Researcher: The target is a bacterial protein containing a muconolactone isomerase domain. The site is a mostly helical surface, with neighbouring loops and strands.

Target sequence: MQFLTLTRRQTDSFAGAEFAARMDEEVEQARALYGQGFIRQIWHRCDVEGACILIEADCEANVREKLNTLPLFQAGMLDVSIIPLKPYAGFSAQRAPERVAATRRVSRA

Starting 63-residue minibinder: SKKEIREEIEYNKSQIADLEDEWEVYYYKNRPNPGGEFNARKASFKSKVAIHDKKIAELRALL

Co-folded model of the target and the binder:
């Protein structure tokens, strides 16, 4: 199952030095999660300081468990939204009743 | 004005983000090693971030 995780750095609550101190370990752990097939793709966001992460996992609890191995997540330095995804129905070989899929922004819980 | 102060805070945050992007590129190309150049570049990166952190703190005191 796929999830889209949006992060925003809490730059009003944490200084740049606090992010810098964790950056090398963050990169190394992100690479490990990528090698495991958990992170399928990661981007830096251009709209805010943060990341967009395409995740392969069984459920949201598994997503949160593995993301919490990353230093910035562990330290509570990010606003995190986890959006579960399903295949776009318009690419299905078997057509379902017509419906518009909507992506919603989800507040950190 | 307070608007100008907030804009300058956001400018300094964007400079930190640019420094992080530059360090990430360097780190990717030059894996950690006991060589002095790697450590010197990391120290330079952290020093530049600290300059912007200090400026942000000073600007926040004016709000």
């Amino acid at each position: 199952m796929q999830f889209l995780t949006l992060t925003r750095r809490q730059t009003d609550s944490f200084a740049g030095a606090e992010f810098a101190a964790r950056m090398d370990e963050e990169v190394e752990q992100a690479r490990a999660l990528y090698g495991q097939g958990f992170i399928r793709q990661i981007w830096h966001r251009c709209d805010v300081e943060g990341a967009c992460i395409l995740i392969e996992a069984d459920c949201e609890a598994n997503v949160r468990e593995k993301l919490n191995t990353l230093p910035l997540f562990q330290a509570g330095m990010l606003d995190v939204s986890i959006i579960p995804l399903k295949p776009y129905a318009g690419f299905s070989a078997q057509r379902a009743p017509e419906r518009v899929a909507a992506t919603r922004r989800v507040s950190r819980a | 004005s307070k608007k100008e102060i907030r804009e300058e805070i956001e400018y300094n945050k964007s400079q930190i983000a640019d420094l992080e992007d530059e360090w990430e590129v360097y780190y990717y190309k030059n894996r950690p090693n006991p060589g002095g150049e790697f450590n010197a570049r990391k120290a330079s990166f952290k020093s530049k971030v600290a300059i912007h952190d200090k400026k942000i703190a000073e600007l926040r005191a004016l709000l």

Modeller: All the structures and binding effects here are computed rather than measured. Each round compares an edit with the parent, the best design so far.

Researcher: Binder W23, on helix 1, packs against target M23 and hydrogen-bonds to target D24. Does the W23D variant gain or lose affinity?

Modeller: It loses a great deal of predicted affinity, and no reliable bound arrangement emerges. Aspartate probably sacrifices the ring's packing while repelling target D24.

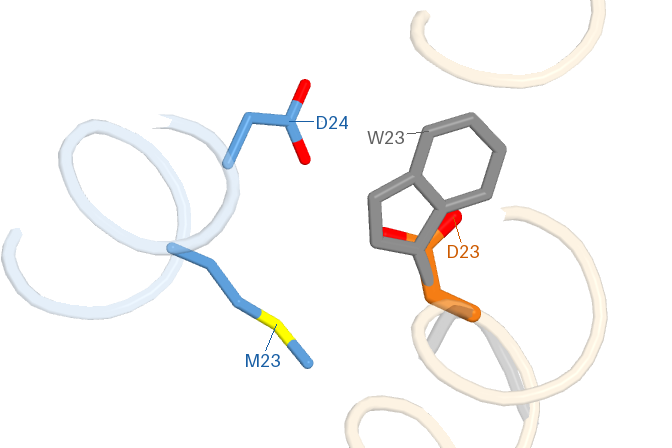
W23D overlaid on the parent's pose, with the old side chain gray, the new one orange, and target M23 and D24 blue. The close-ups each come from a single predicted structure, whose polar contacts are dashed; the text counts only contacts that most of the models share.

Researcher: Binder P32, in the loop, has no lasting target contact. Would P32G make a stronger or weaker candidate?

Modeller: Much stronger, by prediction, and it becomes the parent. Glycine makes no lasting contact either, so contacts don't explain this. Perhaps a more flexible loop lets the helices settle better.

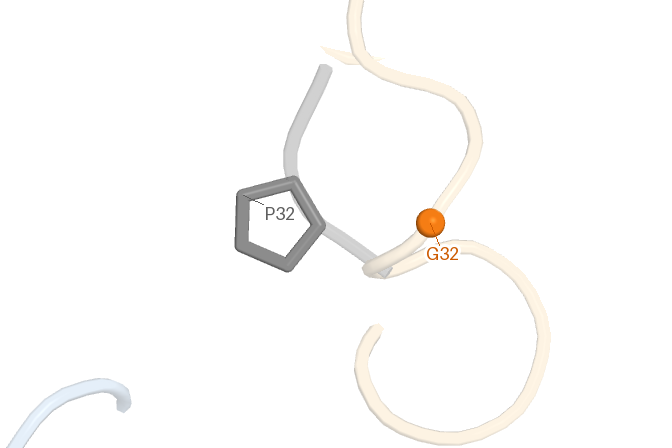
P32G, with the old binder overlaid on the new pose and no target residue close enough to show.

Researcher: Binder E20, on helix 1, forms a salt bridge with target R9 and touches target M23, but lies near the target's acidic E49. Tell me what E20W does to affinity.

Modeller: It sharply lowers predicted affinity, leaving the binder's placement uncertain. Tryptophan may be too bulky for this space.

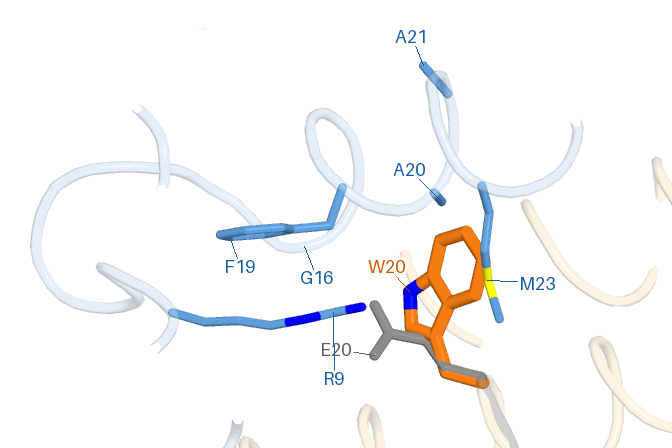
E20W on the parent's pose, among target R9, F19, A20 and M23.

Researcher: The binder's loop residue R31 pairs with target E28, close to the target's own R31. Any binding benefit from R31N?

Modeller: None; it's a predicted liability. Asparagine only grazes those two residues. Losing the salt bridge seems to outweigh any relief from the neighbouring positive charge.

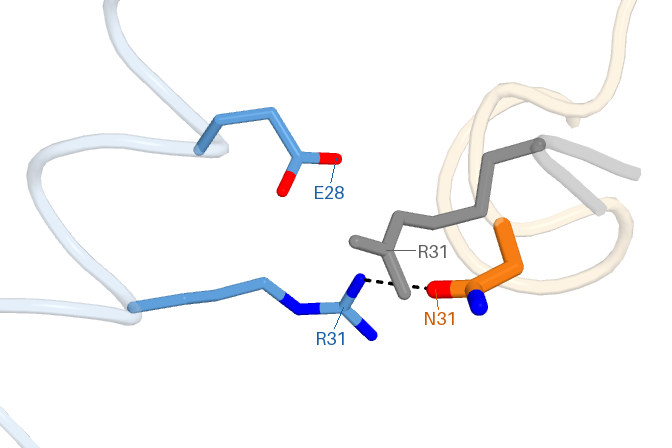
R31N beside target E28 and R31.

Researcher: Binder V49, on helix 2, rests on target G16. Hypothetically, would V49S make binding worse or better?

Modeller: Far worse in the prediction, with no dependable pose. Glycine leaves the target's backbone exposed, and small, polar serine probably covers it less well than valine.

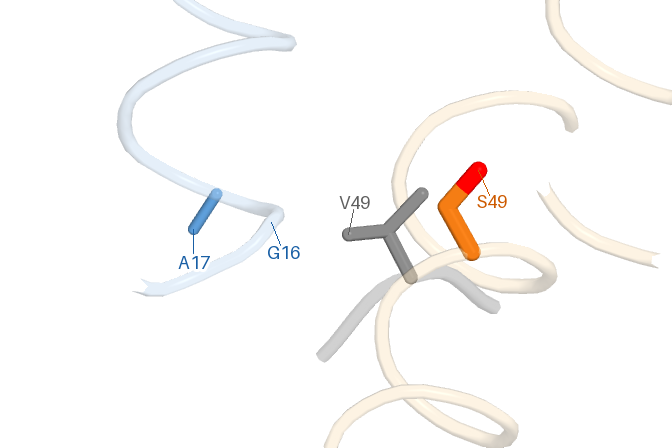
V49S beside target G16 and A17.

Researcher: Binder D53, on helix 2, packs against target A15 and G16 and hydrogen-bonds to the backbone of target G16 and A17. Does D53K gain or lose affinity?

Modeller: It loses heavily in the model, and the complex becomes uncertain. Aspartate likely caps the start of the target helix by accepting hydrogen bonds from backbone amides, which lysine's side chain cannot do.

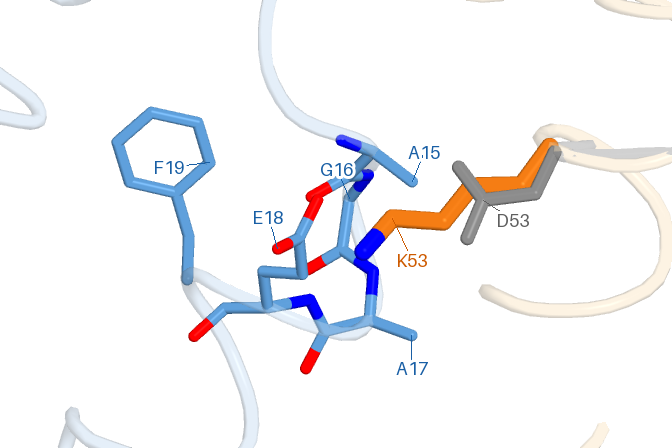
D53K on the parent's pose, near target A15, G16 and A17.

Researcher: Binder A17, on helix 1, touches target E49. Would A17I be a stronger or weaker candidate?

Modeller: Weaker, the prediction suggests. Isoleucine reaches target R9 as well as E49, but a branched hydrocarbon may sit poorly against these charged groups.

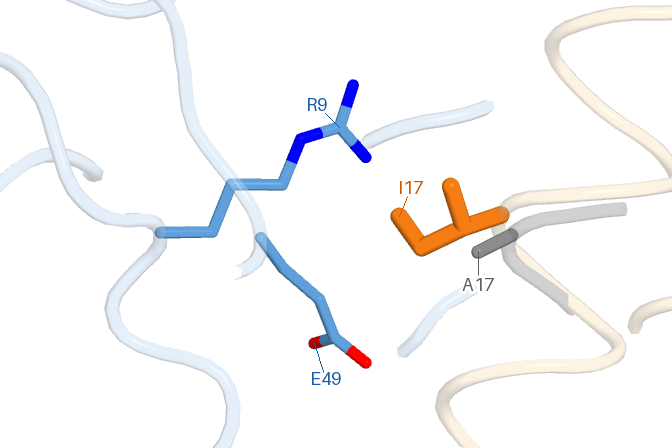
A17I beside target R9 and E49.

Researcher: Back to binder W23, which contacts target M23 and D24. What does W23R do to affinity?

Modeller: It greatly lowers computed affinity, with no convincing placement. Arginine could in principle pair with target D24, but complementary charge apparently cannot replace an aromatic ring.

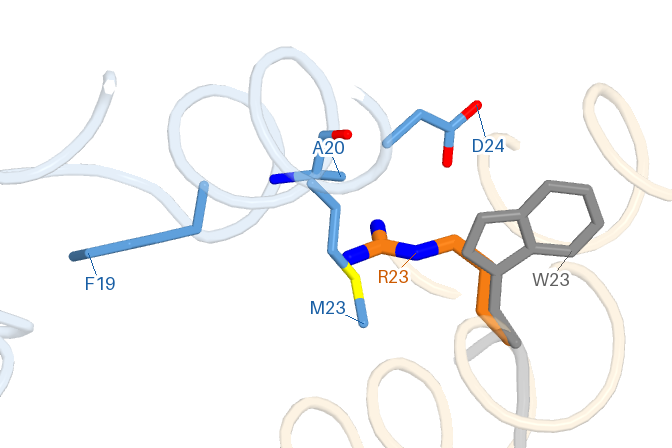
W23R on the parent's pose, near target F19, A20, M23 and D24.

Researcher: Binder K42, on helix 2, makes a salt bridge to target D24. Any benefit from K42H?

Modeller: None. It's a large predicted liability, and the bound geometry is unresolved. Histidine is shorter and mostly neutral, so it probably cannot sustain that bridge.

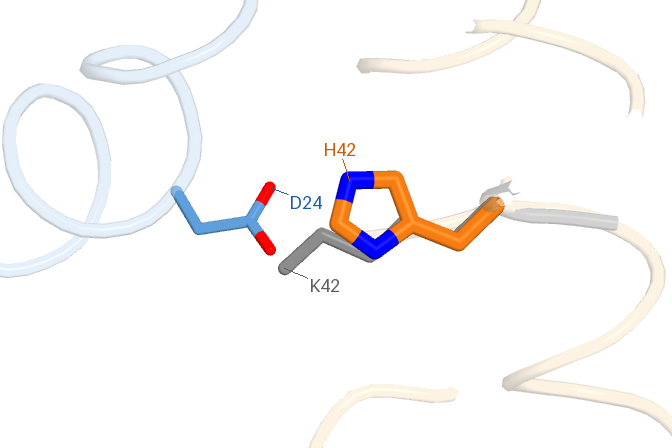
K42H on the parent's pose, near target D24.

Researcher: Binder Y28, on helix 1, lies against target V27 and R31, hydrogen-bonding to the latter. Would Y28F make binding worse or better?

Modeller: Neither, as modelled, so the parent stays. Phenylalanine keeps only the packing against target R31, suggesting that the hydroxyl adds little.

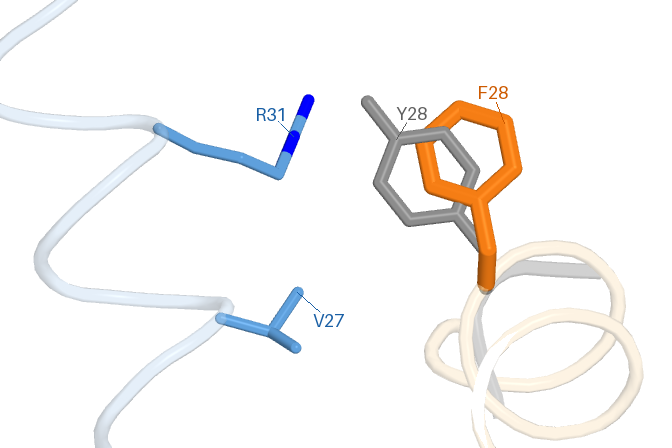
Y28F beside target V27 and R31.

Researcher: Binder E20 still bridges to target R9 and touches target M23, near target E49. Does E20F gain or lose affinity?

Modeller: It gains predicted affinity and becomes the parent. Phenylalanine nestles against target G16, F19, A20 and M23. Nonpolar packing and the removal of charge repulsion likely repay the lost salt bridge, with a ring that fits where tryptophan's may not.

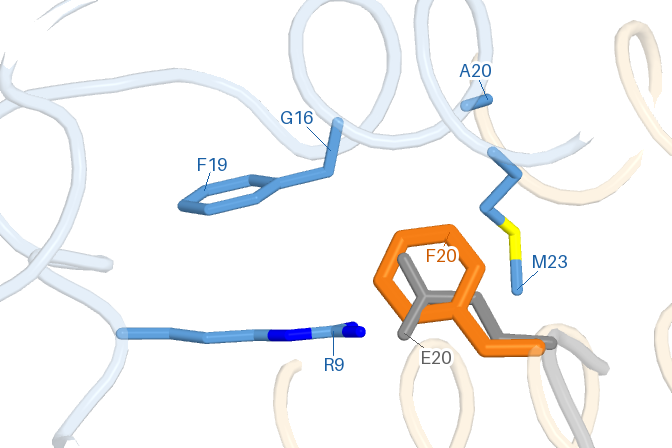
E20F among target R9, G16, F19, A20 and M23.

Researcher: Binder Y27, on helix 1, spans target D24, V27 and E28, with a hydrogen bond to that glutamate. Would Y27K be stronger or weaker?

Modeller: Much weaker, by prediction. Lysine forms a salt bridge with target D24, but binder I16 and F20 lose contact with target G16, and binder W23 loses its hydrogen bond. The broad ring may help seat the whole helix.

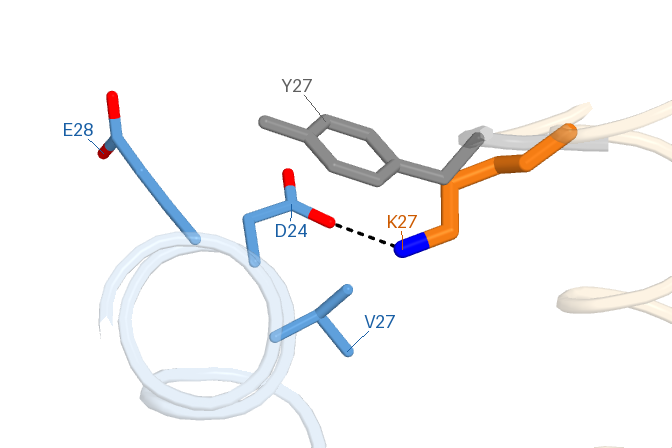
Y27K beside target D24, V27 and E28.

Researcher: Binder D53 holds the backbone of target G16 and A17. Tell me what D53F does to affinity.

Modeller: It lowers modelled affinity steeply, and no trustworthy pose remains. Like lysine, phenylalanine cannot accept those hydrogen bonds, which supports the capping interpretation.

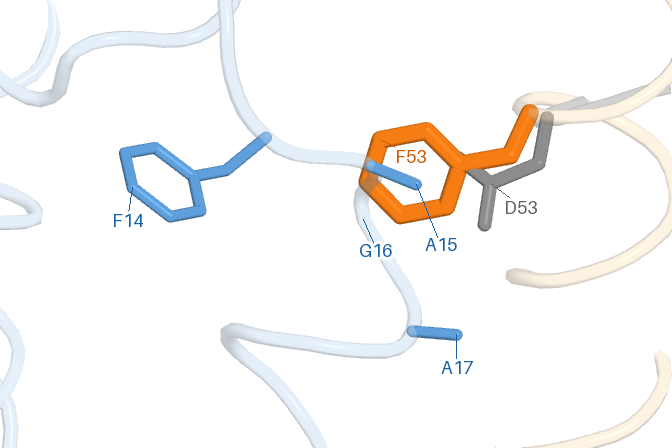
D53F on the parent's pose, near target F14, A15, G16 and A17.

Researcher: Binder E24, on helix 1, touches target M23 and hydrogen-bonds to H44 on a target strand. Any benefit from E24F?

Modeller: None; the predicted penalty is large. The ring meets target M23 and V27, but the hydrogen bond disappears. Binder I16 and F20 also leave target G16, and binder R31 loses its salt bridge, so the added bulk may shift the binder.

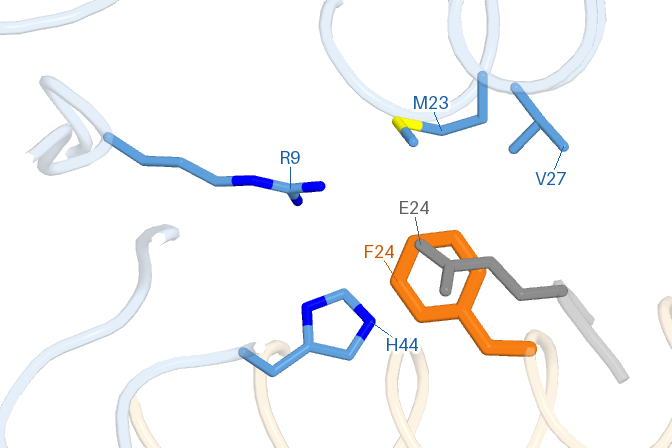
E24F among target R9, M23, V27 and H44.

Researcher: Binder A17 sits against target E49. Hypothetically, would A17H make binding worse or better?

Modeller: Worse, as computed. Histidine still touches target E49, but binder K13 loses its hydrogen bond to target T11. Together with the isoleucine result, this suggests the position suits a small side chain.

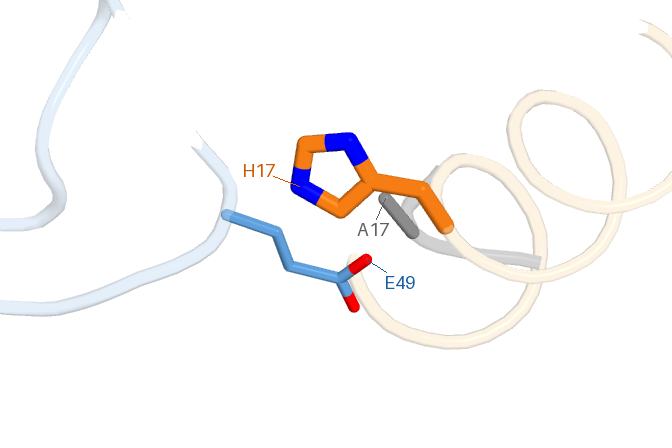
A17H beside target E49.

Researcher: Binder W23 leans on target M23 and donates a hydrogen bond to target D24. Does W23Y gain or lose affinity?

Modeller: Neither; predicted affinity is about the same, and tryptophan stays. Tyrosine touches and hydrogen-bonds to target D24. Binder R31 gains packing against target R31, while binder K13 loses its hydrogen bond and binder I16 and A17 lose packing. An aromatic hydrogen-bond donor seems to be what matters.

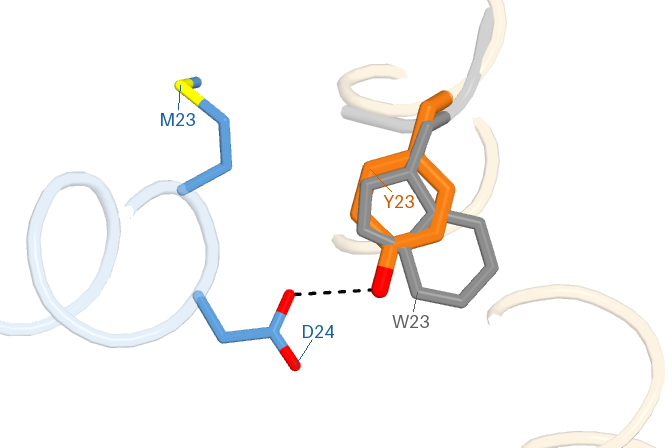
W23Y beside target M23 and D24.

Researcher: Binder R31 pairs with target E28, near target R31. Would R31K be a stronger or weaker candidate?

Modeller: Neither; it seems equivalent in the model and isn't carried forward. Lysine packs against target E28 and keeps the salt bridge, still near target R31. Unlike asparagine, it preserves the positive charge, which probably suffices.

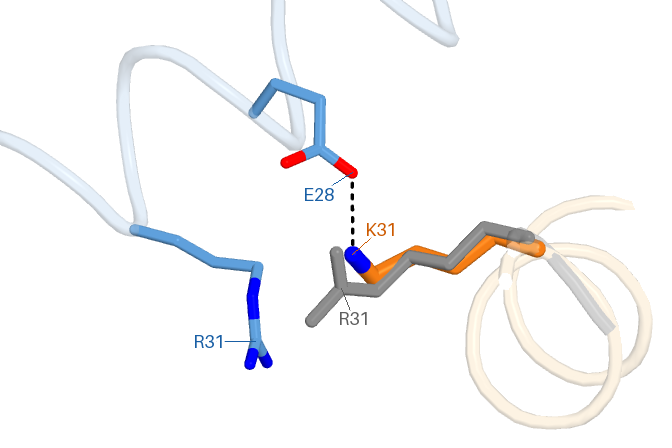
R31K beside target E28 and R31.

Researcher: Binder F20 contacts target G16, F19, A20 and M23. What does F20L do to affinity?

Modeller: It raises predicted affinity, making this the parent. Leucine keeps target F19, A20 and M23 but gives up G16. The contacts alone don't explain the gain; a smaller, more adaptable side chain may fit with less strain.

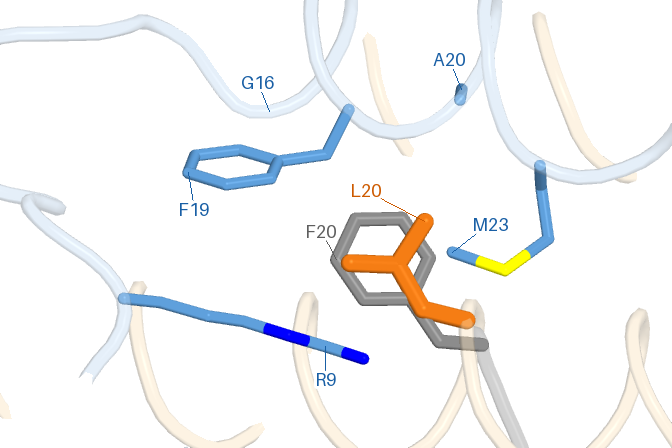
F20L among target R9, G16, F19, A20 and M23.

Researcher: In this parent, binder R31 still bridges to target E28 beside target R31. Any benefit from R31K now?

Modeller: No predicted benefit or harm, so arginine stays. Lysine again packs and pairs with target E28. It is no longer close to the charge of target R31, but that seems to matter little.

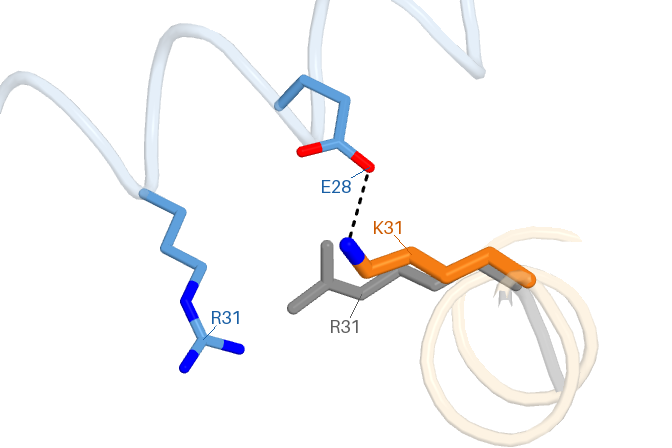
R31K with target E28 and R31 nearby.

Researcher: Which design comes out best overall?

Modeller: The one carrying P32G and E20L, the latter by way of phenylalanine. Its predicted binding is far better than the starting design's, and its interface is modelled with confidence.

Final sequence: SKKEIREEIEYNKSQIADLLDEWEVYYYKNRGNPGGEFNARKASFKSKVAIHDKKIAELRALL

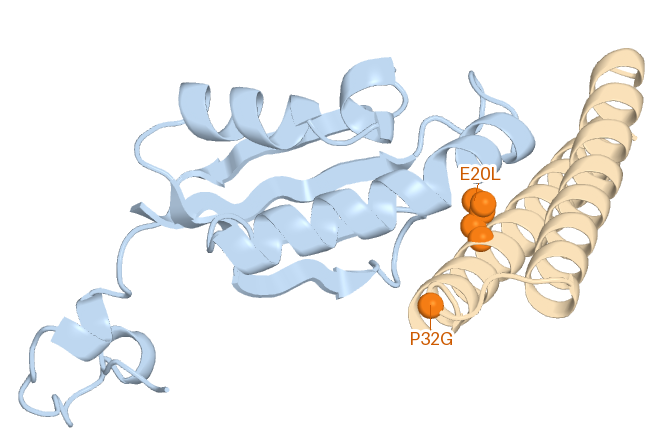
The final complex, with the target pale blue, the binder pale orange, and the changes from the start as orange spheres.

Researcher: What does this target want from a binder?

Modeller: On binder helix 1, the predictions favor a medium-sized hydrophobic residue at 20, with leucine the best tried, against target F19, A20 and M23. Around it they favor tryptophan or tyrosine at 23 to hydrogen-bond to target D24, glutamate at 24 for target H44, and tyrosine at 27 across target D24, V27 and E28. Binder position 17 does best small, while 28 accepts tyrosine or phenylalanine.

In the binder's loop, they favor a positive charge at 31 for target E28, and glycine over proline at 32. On helix 2, they favor lysine at 42 for target D24, valine at 49 over target G16, and aspartate at 53 for the backbone of target G16 and A17.

They argue against tryptophan at binder position 20, added bulk at 17, charged replacements for the rings at 23 and 27, and trading the hydrogen bonds at 24 or 53 for hydrophobic surface.